# Shaping an antibody Fv against a helical Paenibacillus protein

A tryptophan sits near the middle of the binding site on the DUF2508 domain-containing protein from Paenibacillus, on a helical surface that mixes hydrophobic and charged side chains. The binder examined here is an antibody Fv. All structures and binding outcomes are computed predictions, not experimental measurements.

Target sequence: MEYKRELYAEVVNALKEWERARIAFQEAVGHDEVDVAIYTLEAAERRYQIQLKAAKQAQVDWDAFRNGSYFGESS

Starting design: VH: EVQLVESGGGLVQPGGSLRLSCAASGFTSSSDLMHWVRQAPGKGLEWVASIFILVGISYYADSVKGRFTISADTSKNTAYLQMNSLRAEDTAVYYCARSILKTRNYYTFTYWGQGTLVTVSS VL: DIQMTQSPSSLSASVGDRVTITCRASQSISSAVAWYQQKPGKAPKLLIYSASSLQSGVPSRFSGSRSGTDFTLTISSLQPEDFATYYCQQLGIPPLTFGQGTKVEIK

In silico complex, binder last:
């Protein structure tokens, strides 16, 4: 299902954004940059939770998409 | 009732492999994060690996990178730790843990299993 | 990597004493700290999350606080069942490092 694939992709994207926020926090220098990075990190976490909830409600097949089976073309 | 049950521990020779399992039950809208933490005899806790069980994104301690692989099977509500190229210093009780993501929660390890012993010895 | 320096490594105290255990993070991690209790032969048990929030079912004599990168676990009146090892953990950035632990002995 293309809609379910889009929801899964949005969850993965939100998690990658959260990962980028963690890297930025690790690289932040100075109190002000660290403070901003922490808020950015918390916001990214919340966006991930929102996307995850939507994907769970739509009953995305996590194992199929994670393992590549749902894409149908494992070439 | 929320439970985490580890299995797969045992005695293995250096260079060998072992696969640990962590079966979760009783969770409803539960965590998307599972963890492995180990504790060598008489020592403190050491974080080993974490996985976002739904999308499969994972993190590893430097001491196990390249040798251990964390994975998940959401249909079985189970996480795994594949341990290859085992060394004597990998001898420990291995706990699985699960986070509950809440507003203002920093992925605390809220639920813990009972642990499974891995012994790496000639 | 963020180091969690926990002190003391051990202490002895009497029932009724106020006990303080500290962890210092090597850099700012906001309030991303948890505290755990572990008794011999048992899995760790969560006591405090988000630096100062008490986990459900944990006695109110346990409390946590933060001052900058310094985090404190306090037991206001030590009880016999509080004999255990206590760990802090940072949860901001992998690796999700633990402090080395503090063994509390009751005398």
């Amino acid at each position: 299902m293309e809609y379910k694939r889009e929801l899964y992709a949005e969850v993965v994207n939100a998690l990658k954004e959260w990962e980028r926020a963690r890297i930025a926090f690790q690289e932040a220098v100075g109190h002000d940059e660290v403070d901003v990075a922490i808020y950015t990190l918390e916001a990214a976490e919340r966006r991930y939770q929102i996307q995850l909830k939507a994907a769970k409600q739509a009953q995305v097949d996590w194992d199929a998409f994670r393992n590549g089976s749902y894409f149908g073309e494992s070439s | 009732e929320v439970q985490l049950v580890e299995s797969g521990g045992g005695l293995v020779q250096p260079g060998g492999s072992l696969r640990l399992s962590c079966a979760a039950s009783g969770f409803t809208s539960s965590s998307d994060l599972m963890h492995w933490v180990r504790q060598a005899p008489g020592k403190g806790l050491e974080w080993v690996a974490s996985i976002f069980i739904l999308v499969g994104i994972s993190y590893y301690a430097d001491s196990v990178k390249g040798r251990f692989t964390i994975s998940a099977d959401t249909s079985k509500n189970t996480a795994y730790l594949q341990m290859n190229s085992l060394r004597a210093e990998d001898t420990a009780v291995y706990y699985c843990a699960r986070s509950i993501l809440k507003t203002r929660n920093y992925y605390t390890f809220t639920y813990w299993g009972q642990g499974t012993l891995v012994t790496v010895s000639s | 990597d963020i180091q969690m320096t926990q002190s003391p490594s051990s202490l002895s105290a009497s029932v009724g004493d106020r006990v303080t255990i500290t962890c210092r993070a090597s850099q700012s991690i906001s309030s991303a700290v948890a505290w755990y209790q572990q008794k011999p032969g048992k899995a760790p048990k969560l006591l405090i999350y988000s630096a100062s929030s008490l986990q459900s079912g944990v006695p109110s004599r346990f409390s946590g606080s933060r001052s900058g990168t310094d985090f404190t676990l306090t037991i206001s009146s030590l009880q016999p069942e509080d004999f255990a090892t206590y760990y802090c953990q940072q949860l901001g950035i992998p690796p999700l490092t633990f402090g080395q632990g503090t063994k509390v002995e009751i005398k």

Numbering runs sequentially along each chain and follows no antibody scheme. Binder residues are marked heavy or light, and all others belong to the target. Each variant is built on the working design, the best so far, and compared with it.

## 1. Heavy Y107->R + light S30->L

When heavy Y107->R + light S30->L is introduced, the modelled complex is about as tight as before. In CDR-H3, heavy 107 trades contact with W18 for a salt bridge to E45, while light 30 moves from I38 to Y39 and E42. Heavy F52 also leaves W18, though heavy Y59 arrives there. Gains and losses may simply cancel, and the starting design stays.

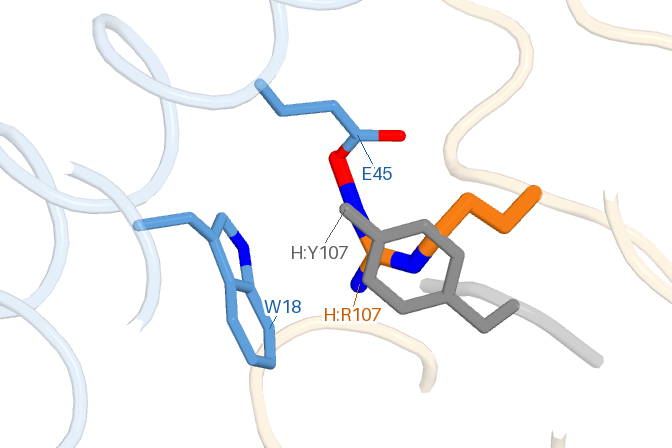
Heavy Y107->R near W18 and E45, with the old side chain gray, the new one orange and target residues blue. Throughout, dashed lines are the polar contacts of just the one model drawn; the description keeps to bonds found in a majority of the models.

## 2. Heavy L54->K + Y59->F + L101->I + light G92->Y

In the computational screen, this combination is predicted to weaken binding greatly. No reliable pose emerges, so the new contacts are unknown. Heavy L54, in CDR-H2, had rested against W62, whereas the other three residues only grazed the target. A lysine there, close to K56, is a plausible but unproven cause. The variant is discarded.

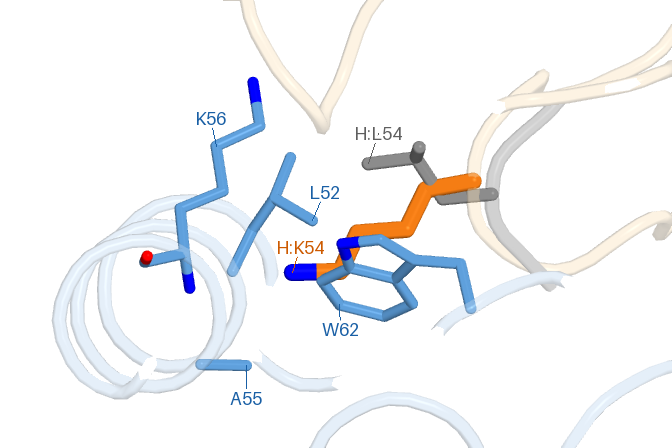
Heavy L54->K, with the variant overlaid on the earlier pose near L52, K56 and W62.

## 3. Heavy N105->Y + Y106->K

This variant is expected to behave much like the working design. The new tyrosine at heavy 105 lies against R46 and Q49, but heavy 106 gives up its hydrogen bond and packing with E42. CDR-H3 apparently exchanges one foothold for another, and neither mutation is kept.

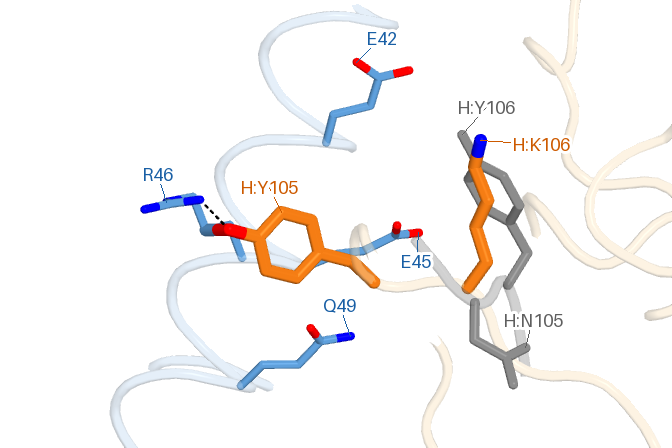
Heavy N105->Y + Y106->K near E42, E45, R46 and Q49, with the old binder overlaid on the new pose.

## 4. Heavy K102->Q + light G92->L

The heavy K102->Q + light G92->L pair boosts predicted affinity sharply. Glycine at light 92, in CDR-L3, had hardly reached the target, whereas leucine meets F25 and L41 and plausibly buries exposed hydrophobic surface. Heavy Q102 makes a backbone hydrogen bond to Q49 and removes a positive charge near a helix bearing R46 and K53. The credit cannot be divided, and both mutations enter the working design.

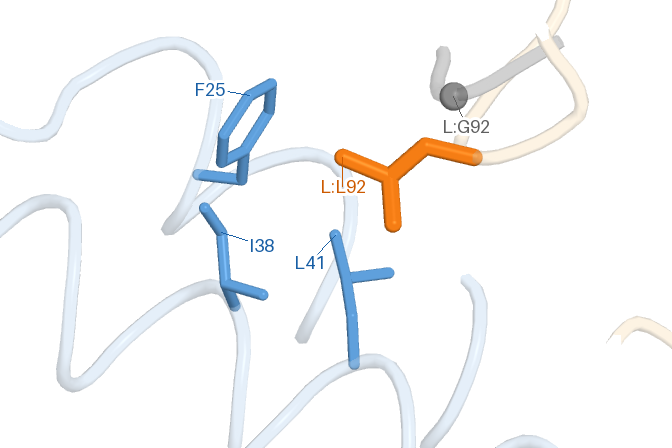
Light G92->L beside F25, I38 and L41.

## 5. Heavy F52->M + L54->D + light S28->G

The prediction for this variant is a steep regression from the working design. Heavy D54 gains a salt bridge to K56, but methionine at heavy 52 loses the phenylalanine's contact with L15, and heavy D32 loses its hold on Y48. Light 28 remains marginal. The new ion pair seems a poor exchange for the disturbed aromatic center, and the variant is dropped.

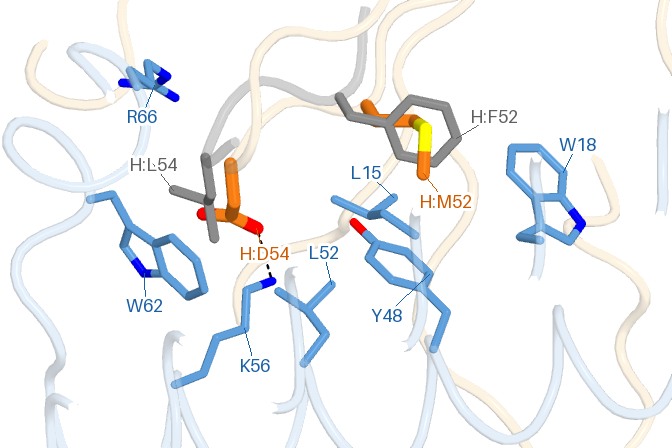
Heavy F52->M + L54->D among L15, W18, Y48, K56 and W62.

## 6. Heavy I57->V + light I93->K

If these mutations are made, the binder is expected to bind far worse. The pose shifts. Heavy V57 still reaches L15, but light 93 abandons R22, F25 and L41 and merely brushes I23 and E27. A positive charge probably suits neither the hydrophobic patch nor the neighboring R22. The working design stands.

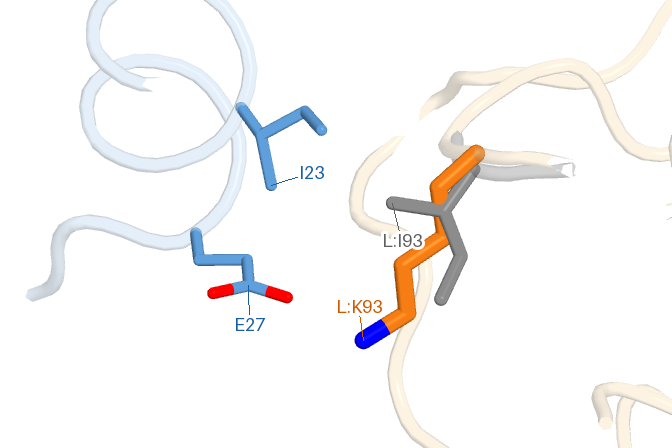
Light I93->K near I23 and E27, with the old binder overlaid on the new pose.

## 7. Heavy I57->Q + I100->S + light S30->G

With this combination, the modelled complex is tighter. Heavy Q57 keeps contact with L15 and extends to F71, while heavy 100 stays peripheral. Light G30 surrenders a hydrogen bond to E42, but light L92 now also reaches I38, perhaps because the light chain settles closer. All three mutations are carried forward, with their separate contributions unknown.

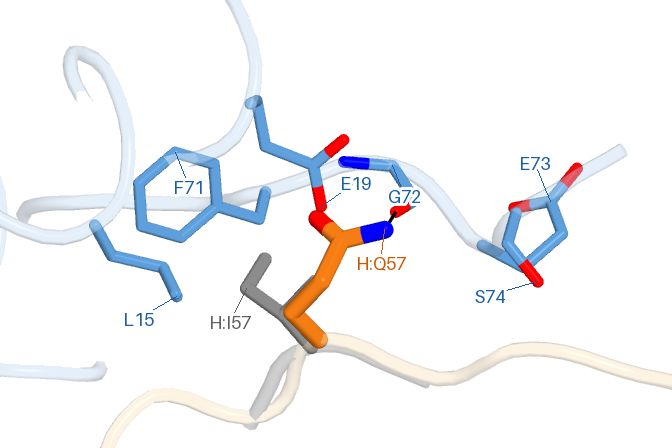
Heavy I57->Q near L15, E19 and F71.

## 8. Heavy D32->S + L54->T + light G30->P

The screen predicts that this variant weakens binding severely, and it yields no dependable pose. Heavy D32, in CDR-H1, had hydrogen-bonded to Y48 and lain against L52, and heavy L54 had covered W62. Shorter side chains may fall short of both sites, while proline could constrain CDR-L1. None is retained.

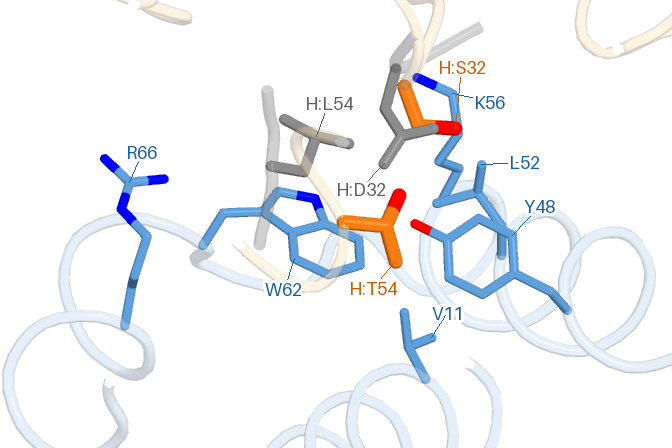
Heavy D32->S + L54->T, with the variant overlaid on the earlier pose near Y48, L52 and W62.

## 9. Heavy S30->D + Q57->P

This variant is modelled as roughly equivalent to the working design. Heavy D30 loses a backbone hydrogen bond to K56 and forms no salt bridge in return. Heavy P57 keeps L15 but releases F71, suggesting that the F71 contact is dispensable. The working design is unchanged.

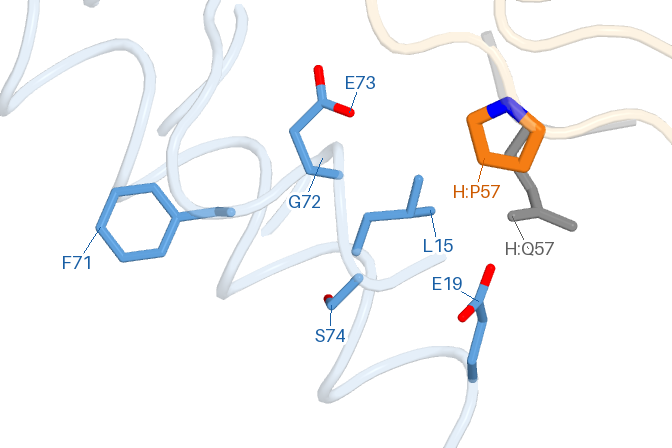
Heavy Q57->P near L15, E19 and F71.

## 10. Heavy S31->D + Q57->P + S100->I + T110->D

These mutations together raise predicted affinity. Heavy 31, previously without a stable contact, makes a backbone hydrogen bond to K56, whose charge may also favor the aspartate. Heavy P57 again rests on L15, and heavy Y59 gains a hydrogen bond to R22. Heavy I100 and D110 make no lasting contact, so any effect of theirs is probably indirect. Since the proline also appeared in the neutral variant 9, it cannot simply be credited. All four join the working design.

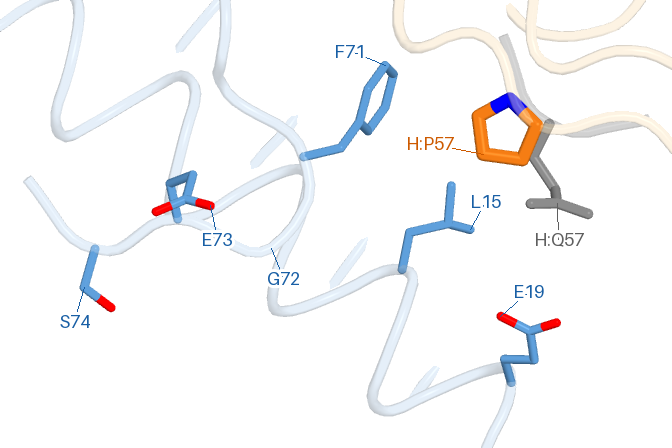
Heavy Q57->P beside L15, E19 and F71.

## 11. Heavy Y59->E + light I93->D

The computed result for this pair is no appreciable change. Heavy E59 replaces a hydrogen bond to R22 with a salt bridge. Light D93 loses L41 but stays against R22 and F25 and hydrogen-bonds to Q26. Set beside the lysine of variant 6, this suggests that the area around R22 accepts negative charge more readily than positive. Neither mutation is adopted.

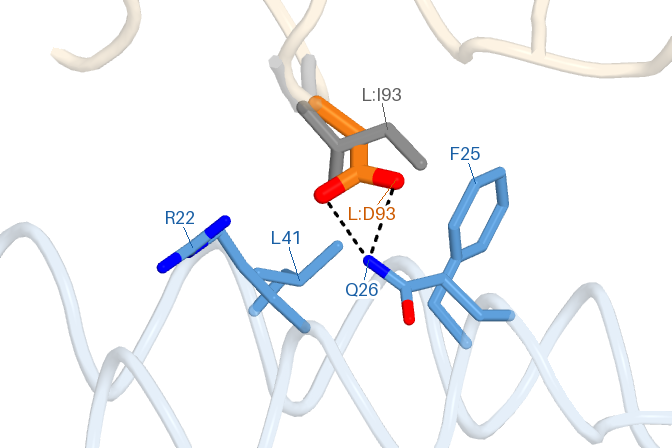
Light I93->D among R22, F25, Q26 and L41.

## 12. Heavy S30->Y + V55->L + Y107->L + light G30->R

If this set is introduced, the binder is predicted to bind much worse. Heavy L55 spreads from W62 to Y8, V11, L15 and F71, heavy Y30 bonds through its backbone to K56, and light R30 forms salt bridges with D35 and E42. Heavy L107, however, loses the tyrosine's contacts with W18 and Y48. That loss may matter, although arginine was tolerated there in variant 1, and the contacts do not fully explain the decline. The variant is set aside.

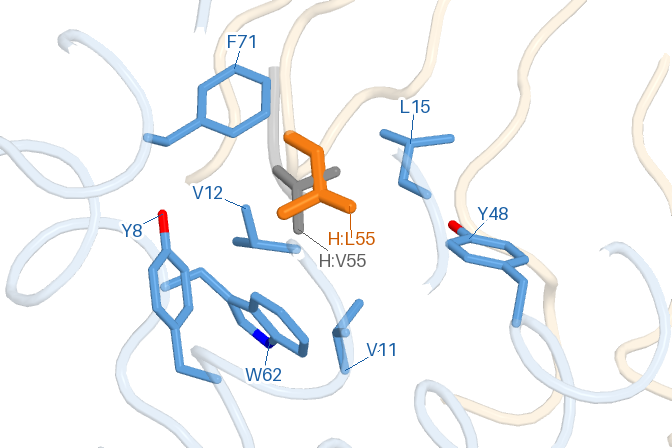
Heavy V55->L among Y8, V11, L15, W62 and F71.

## 13. Heavy L101->S + Q102->I + Y107->D + light L92->H

With these mutations, the modelled complex is far weaker. All three heavy positions disengage: L101 had lain along Q49, L52 and K53, Q102 had skimmed R46 and Q49, and Y107 had met W18, Y48 and Q49. Light H92 keeps F25 but loses L41. Replacing large hydrophobic groups with polar ones probably strips away too much packing, and the working design remains.

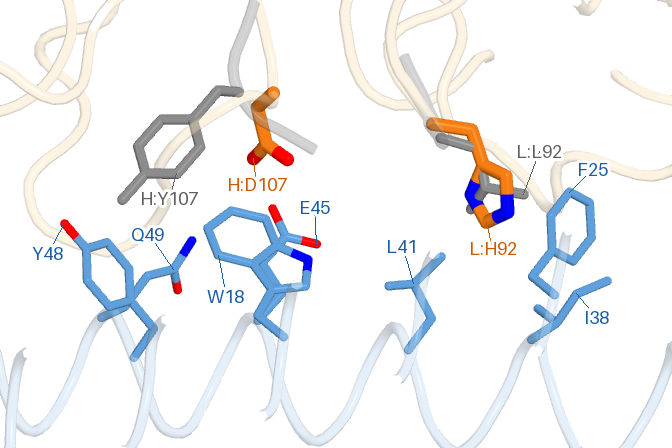
Heavy Y107->D + light L92->H near W18, F25, L41, E45 and Y48.

## 14. Heavy L54->M + V55->N + N105->Q + light I29->Y

The screen predicts a large loss of binding for this variant. Heavy M54 preserves the leucine's contacts, and light 29 stays marginal. Heavy N55 leaves W62 for L15, placing an amide on nonpolar surface. Heavy Q105 keeps a hydrogen bond to the E42 backbone but loses the one to E45, along with the asparagine's close packing. Either change could be costly, and nothing is carried forward.

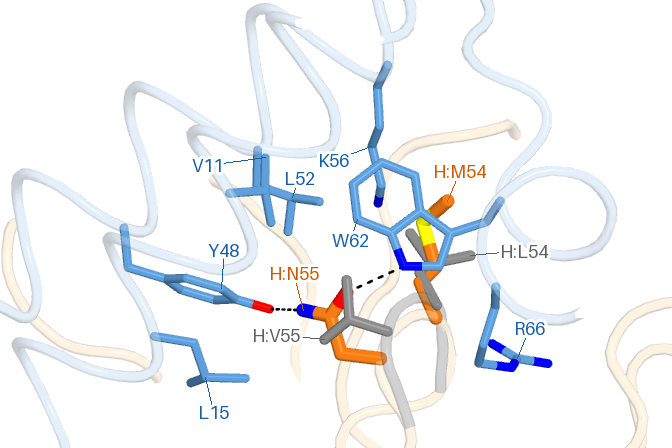
Heavy L54->M + V55->N near L15, Y48 and W62.

## 15. Heavy F52->E + R104->T + Y106->T + Y107->F

This variant is computed to be a severely compromised binder. Heavy E52 hydrogen-bonds to Y48 but abandons L15 and W18, while heavy F107 retains only W18. Heavy T106 loses E42, and heavy T104 keeps the backbone bond to Q49. As in variant 5, replacing heavy F52 coincides with heavy D32 leaving Y48, which suggests that the two work together. The variant is not kept.

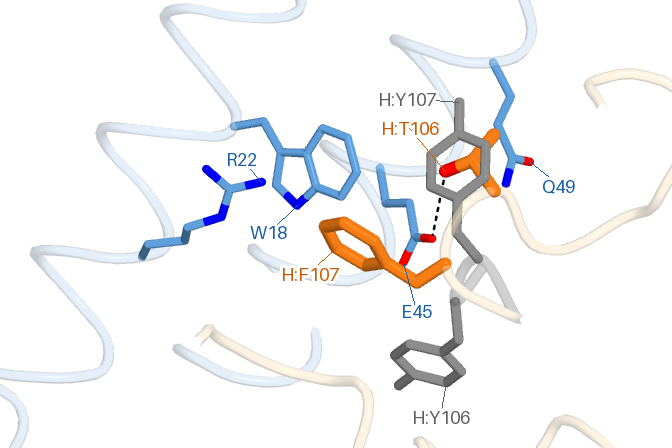
Heavy Y106->T + Y107->F near W18, E45 and Q49, with the old binder overlaid on the new pose.

## What the target asks of a binder

The best design is variant 10, which has a confidently modelled interface and is predicted to bind far better than the start. It carries heavy S31->D + I57->P + K102->Q + T110->D and light S30->G + G92->L.

Final design: VH: EVQLVESGGGLVQPGGSLRLSCAASGFTSSDDLMHWVRQAPGKGLEWVASIFILVGPSYYADSVKGRFTISADTSKNTAYLQMNSLRAEDTAVYYCARSILQTRNYYTFDYWGQGTLVTVSS VL: DIQMTQSPSSLSASVGDRVTITCRASQSIGSAVAWYQQKPGKAPKLLIYSASSLQSGVPSRFSGSRSGTDFTLTISSLQPEDFATYYCQQLLIPPLTFGQGTKVEIK

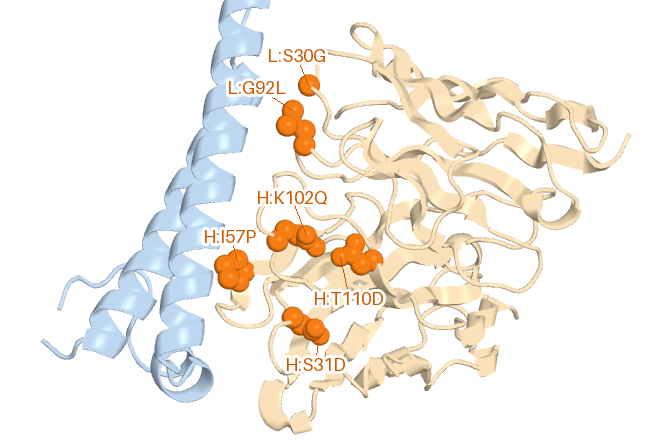
The final complex, with the target pale blue, the binder pale orange and side chains that differ from the start as orange spheres.

Because the mutations always came in groups, preferences at single positions remain inferences. The predictions favor an aromatic ring at heavy 52 against L15, W18 and Y48, with heavy D32 hydrogen-bonding to Y48. Tyrosine at heavy 107 completes this center, although an arginine paired with E45 was tolerated early on. On either side they favor aliphatic groups: heavy L54 and V55 on W62, heavy L101 along L52, and light L92 and I93 on F25 and L41.

Polar contacts secure the rim, with heavy N105 and Y106 at E42 and E45, the backbone of heavy D31 at K56, and heavy Y59 at R22. Acidic residues appear acceptable near R22. The predictions disfavor lysine at heavy 54 or light 93, the loss of the ring at heavy 52, and polar replacements across the hydrophobic anchors. No variant that adds a salt bridge improves predicted binding, so new ion pairs appear to be no substitute for close packing.